# A nanobody against a bacterial GIY-YIG domain

The surface this nanobody covers has two parts: one face of a helix, and a short strand with the loop that leads into it. Both belong to the target, a bacterial GIY-YIG domain-containing protein. All structures and binding effects described here are model predictions, not experimental findings.

Target sequence: MYYVYILLCANGDYYRGCTIDLKDRFRRHQAGHVPATAHNLPVSLVFYAAFPDKYKAFAFEKYLKSGSGGAFMHKRLV

Starting binder: EVQLVESGGGLVQAGGSLRLSCVASGITLKNNQLAWYRQPPGNERDWVATILSGLINYADSVKGRFTVSRDNAKNTLYLQMNSLEPEDTATYYCWDGIVNIWGQGTLVTVSS

The predicted pose of the binder on its target:
Amino acid sequence: MYYVYILLCANGDYYRGCTIDLKDRFRRHQAGHVPATAHNLPVSLVFYAAFPDKYKAFAFEKYLKSGSGGAFMHKRLV
Amino acid sequence: EVQLVESGGGLVQAGGSLRLSCVASGITLKNNQLAWYRQPPGNERDWVATILSGLINYADSVKGRFTVSRDNAKNTLYLQMNSLEPEDTATYYCWDGIVNIWGQGTLVTVSS
């Protein structure tokens, strides 16, 4: 299973990622072991979606990081 | 008013145990994203443990010694701390990530 997830950081920013192990990846964020979020703790897990197909997961993550996907995320997901 | 109130802190000998409580008022903790943090003297606040539905994560430094749990009937988050060591000395805070609020903290002092 491939997970696309969204974290809300303490500074109000959203982090978007993809992983095969959401529990472990979220733990690493919380522990401050992911540089992209380490300076904006605590983080909250505010959305995730599970995909059996890795291509669809990667496409969705890429979409969420785009301008239009970011607008969709803010309006519909968070 | 939404509040989180920690209790159960105190002075304990190394190797001992304590159980911390975090009682919520004004919100229901069920299904909330809840965590324990601690702030050692002179240091920054460190993540200890999180409970989110069935997902439970611990910091490496406490894994196997601390257990987080929730009693929905009492609207209370717990932290069971066993095999305490002097480096566990800190003020312990609970945090609700849904409403982004902190408790006022409870001091734990572990003496050798």

Residues are numbered sequentially along each chain, not by an antibody scheme. The target's helix presents L22, K23, F26, R27, Q30 and A31, its loop presents P42, and its strand runs from V43 to L45. The binder meets the helix with CDR2 and framework residues W47 and D60, and the loop and strand chiefly with CDR1, CDR3 and framework residues Y37 and W102.

Every mutation is in the binder, and each design is made from and compared with the parent, the best design so far.

## Along the target's strand and helix

Is the variant with Q33->S and T50->S a weaker or stronger partner for the target?

Result: Far weaker, the model predicts. In the parent, Q33 in CDR1 lies against the target's S44 and L45 and hydrogen-bonds to the L45 backbone, while T50 in CDR2 hydrogen-bonds to the target's Q30. Serine probably cannot match glutamine's reach, and it lacks threonine's methyl group. The variant has no reliable placement, and either mutation could be responsible.

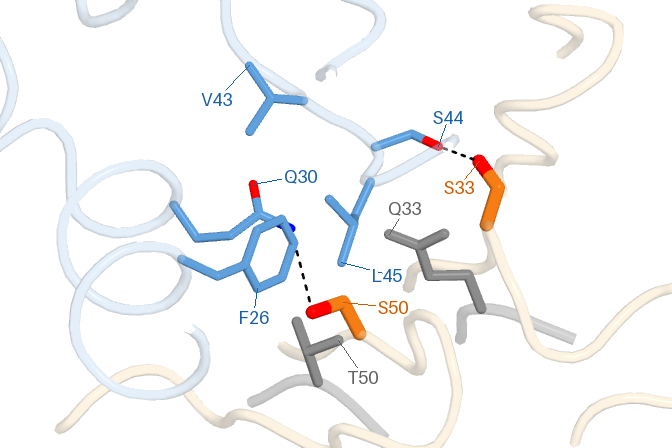
Q33->S and T50->S near target residues F26, Q30 and V43 to L45, with old side chains gray, new ones orange and the target's residues blue. Only one of the repeated predictions is pictured each time, with dashes for its possible hydrogen bonds; some don't hold up in repeat predictions, and the text doesn't count them.

How would binding shift if the binder took on L52->Q and L55->N?

Result: It would likely weaken a great deal. These CDR2 leucines rest on the target's L45 and K23, respectively. Polar amides are plausibly poor substitutes against a leucine and a lysine's hydrocarbon stem, though the model settles on no binding geometry that could show this.

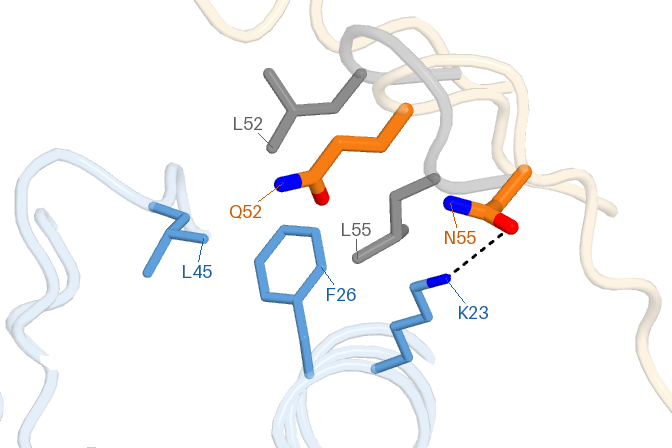
L52->Q and L55->N beside target residues K23, F26 and L45.

Should the G97->R variant bind worse than the parent?

Result: Yes, it is predicted to bind far worse. G97 in CDR3 hydrogen-bonds through its backbone to the target's S44. With the main chain that close, there may be no room for arginine, and the variant cannot be docked with confidence.

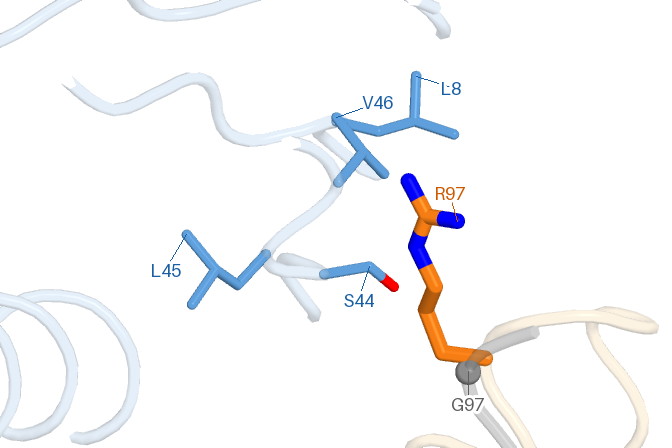
G97->R laid onto the parent's pose, near target residues L8, S44, L45 and V46.

How does N57->T rate as a modification?

Result: Harmful to binding, most likely. N57 in CDR2 touches the target's K23 and R27 and hydrogen-bonds to the K23 backbone. The shorter threonine may miss that bond, but the variant's position on the target is too uncertain to tell.

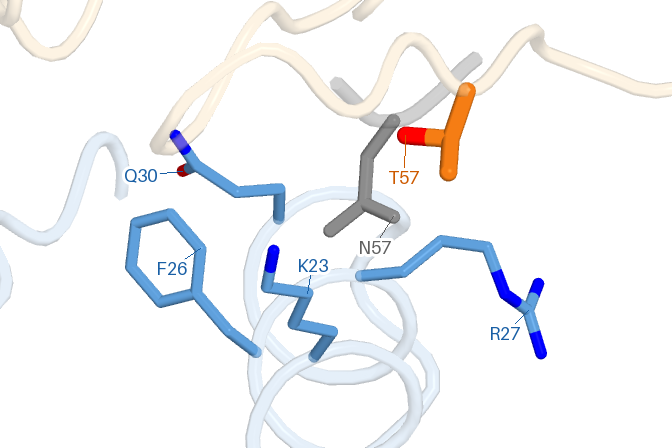
N57->T facing target residues K23, F26, R27 and Q30.

How does binding shift, if at all, with Q33->D and N57->S?

Result: It shifts sharply downward in the prediction. Both mutations shorten a side chain that bonds to the target's backbone, at L45 and K23 respectively. Aspartate also cannot donate a hydrogen bond as glutamine can. No dependable complex emerges, and the two effects cannot be separated.

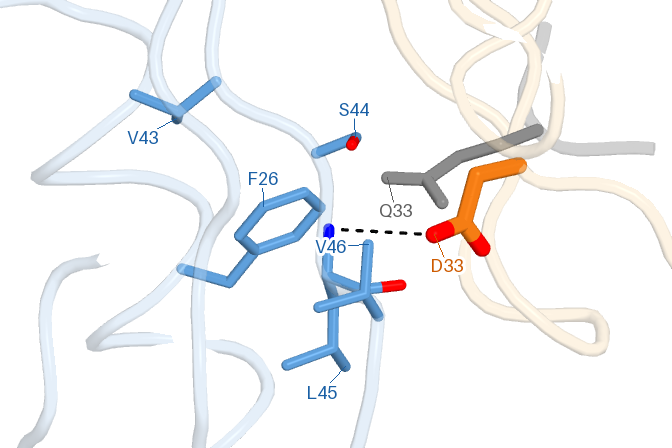
Q33->D near target residues F26 and V43 to V46.

In a word or two, what is the effect of T50->N, L52->G, I56->L and W95->Q together?

Result: Strongly negative, as modelled. In the parent, T50 bonds to the target's Q30, L52 covers L45, the backbone of I56 in CDR2 bonds to K23, and W95 in CDR3 rests on P42. Removing the leucine and tryptophan strips away much nonpolar surface, which may explain why no convincing pose is found. No one mutation can be blamed.

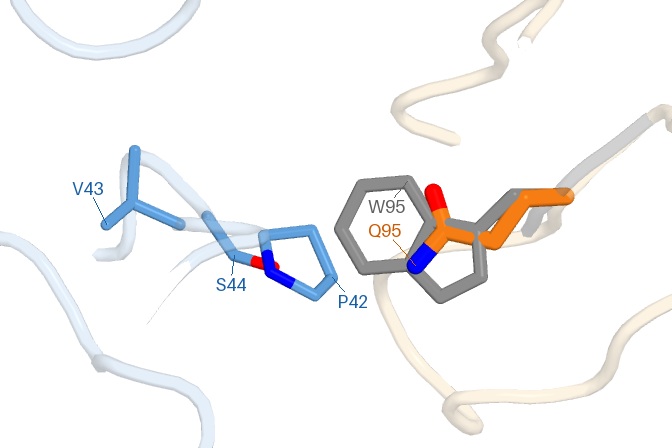
W95->Q laid onto the parent's pose, beside target residues P42, V43 and S44.

Do L55->M, N57->T, G97->A and I98->K make a weaker or stronger partner?

Result: Stronger, the prediction suggests, and this design becomes the parent. M55 keeps the contact with the target's K23 and also reaches F26. T57 stays against K23 and R27 but hydrogen-bonds to Q30 in place of the K23 backbone. A97 only grazes S44, losing glycine's bond, and CDR3 position 98 makes no lasting contact before or after. The binder's Q33 gains a bond to the target's V43 backbone.

N57->T was unfavorable alone, so its effect seems to depend on its companions, though none can be credited individually.

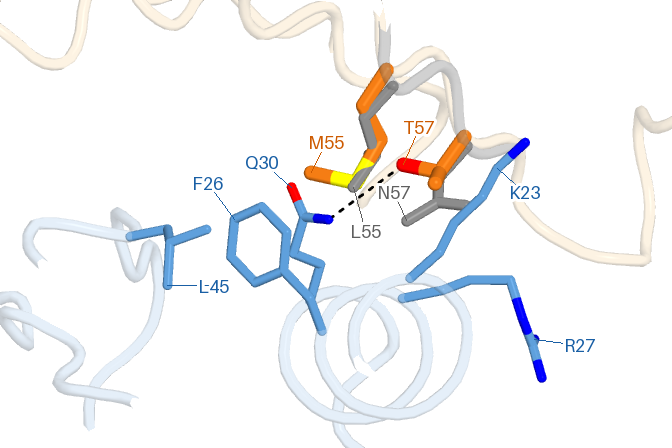
N57->T and L55->M with target residues K23, F26, R27, Q30 and L45.

## Around the target's F26, Q30 and P42

What would happen to binding with Q33->Y and W95->I?

Result: It would probably weaken greatly. The binder's Q33 now touches the target's F26 and S44 and bonds to the backbone of both V43 and L45, an arrangement tyrosine is unlikely to copy. Isoleucine lacks the flat ring that W95 offers to P42. The model cannot place this variant with any assurance.

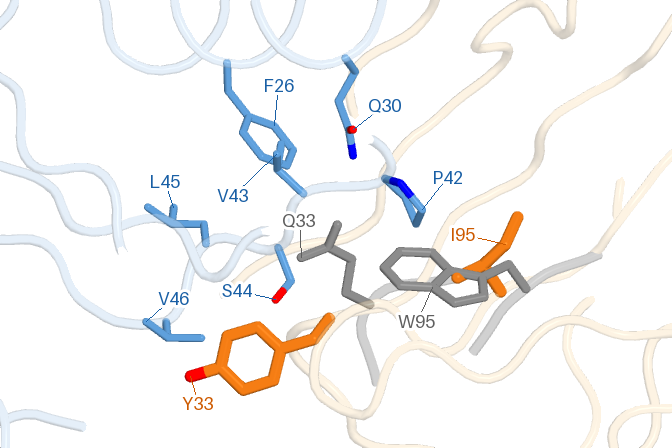
Q33->Y and W95->I among target residues F26, Q30 and P42 to V46.

Would the L52->M variant bind worse than the parent?

Result: No, it is expected to bind about the same. Methionine lies against the target's L45 just as leucine does, which suggests that either medium-sized nonpolar side chain serves. The parent keeps L52.

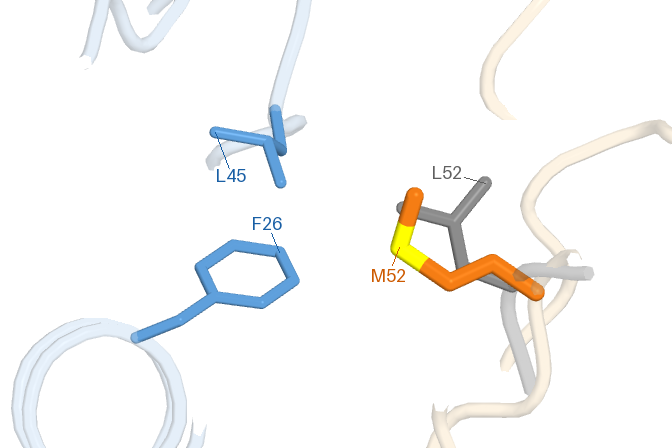
L52->M beside target residues F26 and L45.

How should we rate T50->A, L52->N, I56->T and W95->I as a set?

Result: Very harmful, most likely. Alanine cannot make T50's hydrogen bond to the target's Q30, asparagine puts a polar group where L52 meets L45, and isoleucine removes the ring over P42. I56 has only a marginal contact with K23 to lose. Without a trustworthy pose, these remain possible causes.

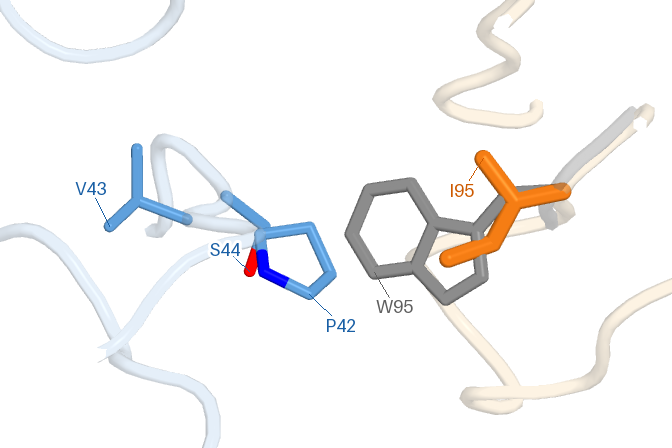
W95->I laid onto the parent's pose, near target residues P42, V43 and S44.

Which way does binding move with Q33->F and M55->Q?

Result: Far downward, by prediction. Phenylalanine has no polar group to replace Q33's bonds to the target's strand, and glutamine is a more polar neighbor than methionine for K23 and F26. Either could account for the lack of a well-defined complex.

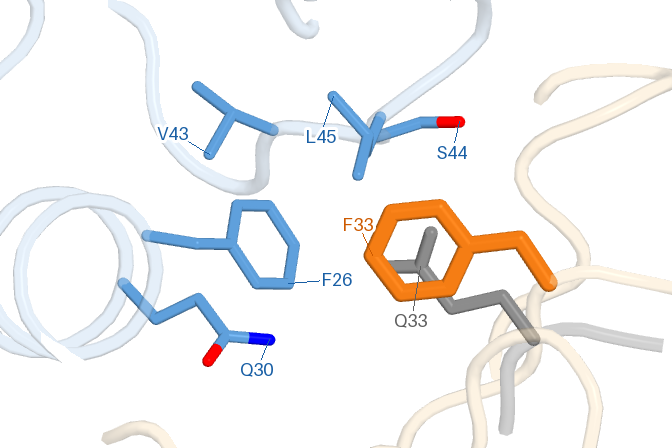
Q33->F near target residues F26, Q30 and V43 to L45.

What is the effect of T50->I alone?

Result: Strongly negative, in the model. The binder's T50 both touches and hydrogen-bonds to the target's Q30. Isoleucine keeps the branched shape but exchanges the hydroxyl for a larger nonpolar group, and no credible pose remains. The site probably needs the hydroxyl, the small size, or both.

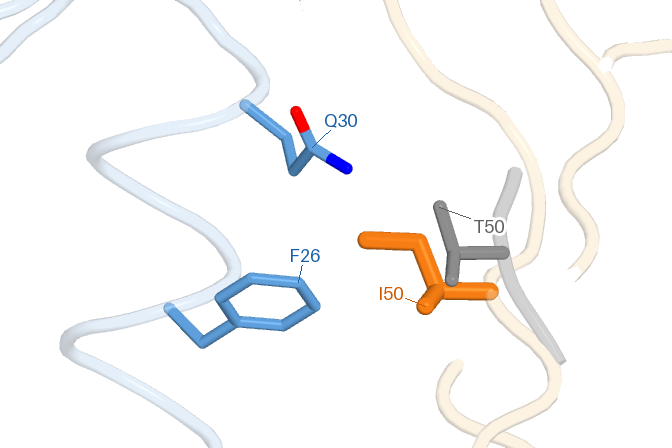
T50->I next to target residues F26 and Q30.

## The binder's CDR2 beside the target's K23

Is the variant with N32->H and M55->W a weaker or stronger partner?

Result: Stronger, it appears from the model, and it becomes the parent. Where M55 touches the target's K23 and F26, W55 spans L22, K23 and L45, reaching from helix to strand. That broad nonpolar contact is a plausible source of the gain, which comes even though the binder's Q33 loses its bond to V43. CDR1 position 32 stays out of regular contact with the target, but an indirect contribution from histidine cannot be excluded.

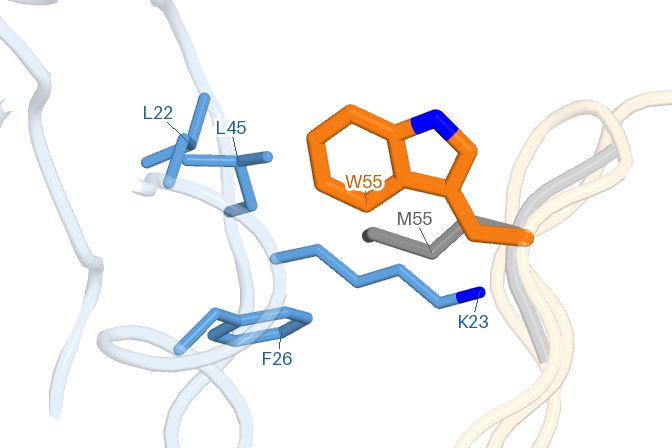
M55->W with target residues L22, K23, F26 and L45.

How would binding respond to W55->E, T57->S, Y58->W and W95->V?

Result: It would likely weaken severely. E55 forms a salt bridge with the target's K23 but gives up tryptophan's contacts with L22 and L45. S57 loses threonine's hold on K23, R27 and Q30. V95 scarcely reaches P42, although the binder's A97 now meets that proline. CDR2 position 58 only brushes R27 with either side chain, and the binder's W47 loses a hydrogen bond to Q30. The new charge pair apparently cannot repay these combined losses.

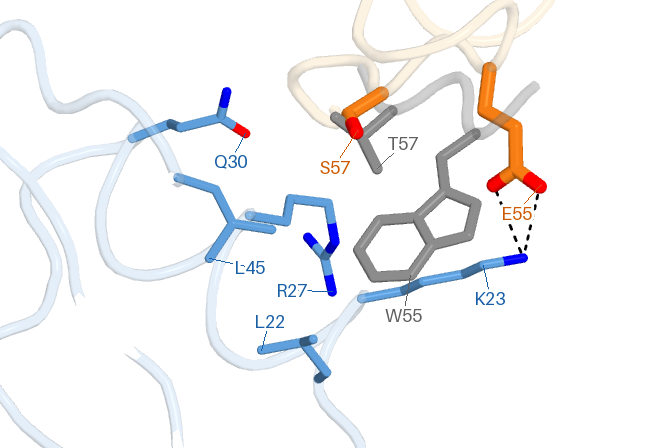
W55->E and T57->S with target residues L22, K23, R27, Q30 and L45.

Should the I56->L variant bind worse than the parent?

Result: No, it is predicted to bind better, and it becomes the parent. Both residues make only glancing contact with the target's K23, so direct contact does not explain the gain. Elsewhere, the binder's Q33 recovers its bond to the V43 backbone and W95 also meets V43, perhaps because the binder sits a little differently. This mutation appeared in a much poorer design earlier, where its three companions may have masked any benefit.

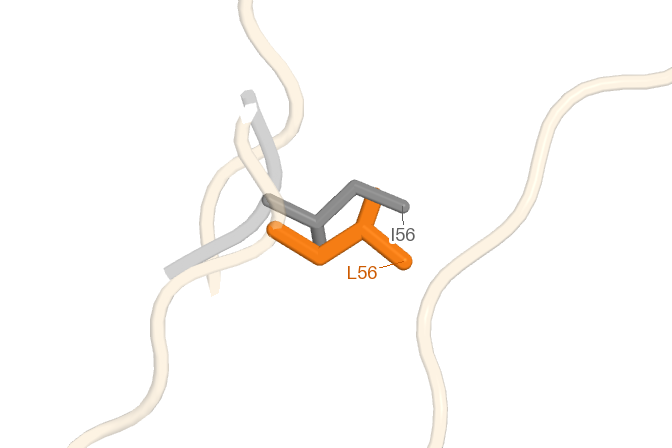
I56->L, with no target residue close enough to be drawn.

How does L56->V rate as a modification?

Result: Harmful, most likely, so L56 stays. V56 gains a backbone hydrogen bond to the target's K23, while the binder's Q33 gains contact with L45 and T57 a bond to Q30. In exchange, Q33 loses its bond to V43, W47 its bond to Q30, and W55 its contact with L22. Valine and isoleucine both branch next to the backbone, unlike leucine, so loop shape may matter more here than direct contact.

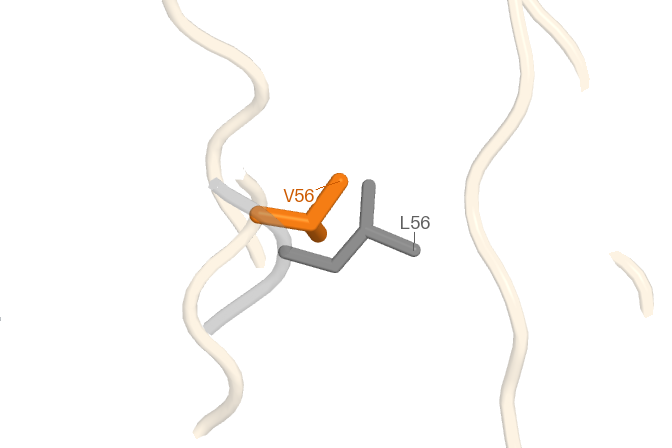
L56->V, with no target residue near enough to appear.

## What the target asks of a binder

The best design overall carries N32->H, L55->W, I56->L, N57->T, G97->A and I98->K. It is predicted to bind far better than the starting binder, and its interface is modelled with confidence.

Final binder: EVQLVESGGGLVQAGGSLRLSCVASGITLKNHQLAWYRQPPGNERDWVATILSGWLTYADSVKGRFTVSRDNAKNTLYLQMNSLEPEDTATYYCWDAKVNIWGQGTLVTVSS

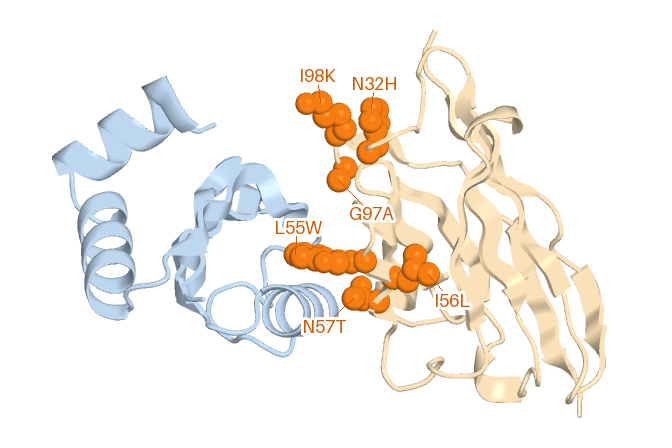
The whole final complex, with the target pale blue, the binder pale orange and the side chains that differ from the start as orange spheres.

Along the target's strand and loop, the predictions favor glutamine at binder position 33, bonding to the V43 and L45 backbone, and aromatic rings around P42 from Y37, W95 and W102. Every design that replaces Q33 or W95 fares far worse, though always with other mutations present. At position 97 they favor a small residue and disfavor arginine.

On the helix, they favor keeping the small, hydroxyl-bearing T50 against the target's Q30. The binder's W47 covers R27, Q30 and A31, and D60 forms a salt bridge with R27, but neither is varied here. T57 lies against K23 and R27, and succeeds only in combination.

Between helix and strand, the predictions favor nonpolar side chains: leucine or methionine at binder position 52, and tryptophan at 55, over the target's L22, K23 and L45. Beside them, at 56, leucine is preferred to isoleucine or valine. Designs with polar or charged residues at 52 or 55 all fare poorly, so the thing to avoid is trading broad nonpolar contact for a polar group, even one that can pair with the target's K23.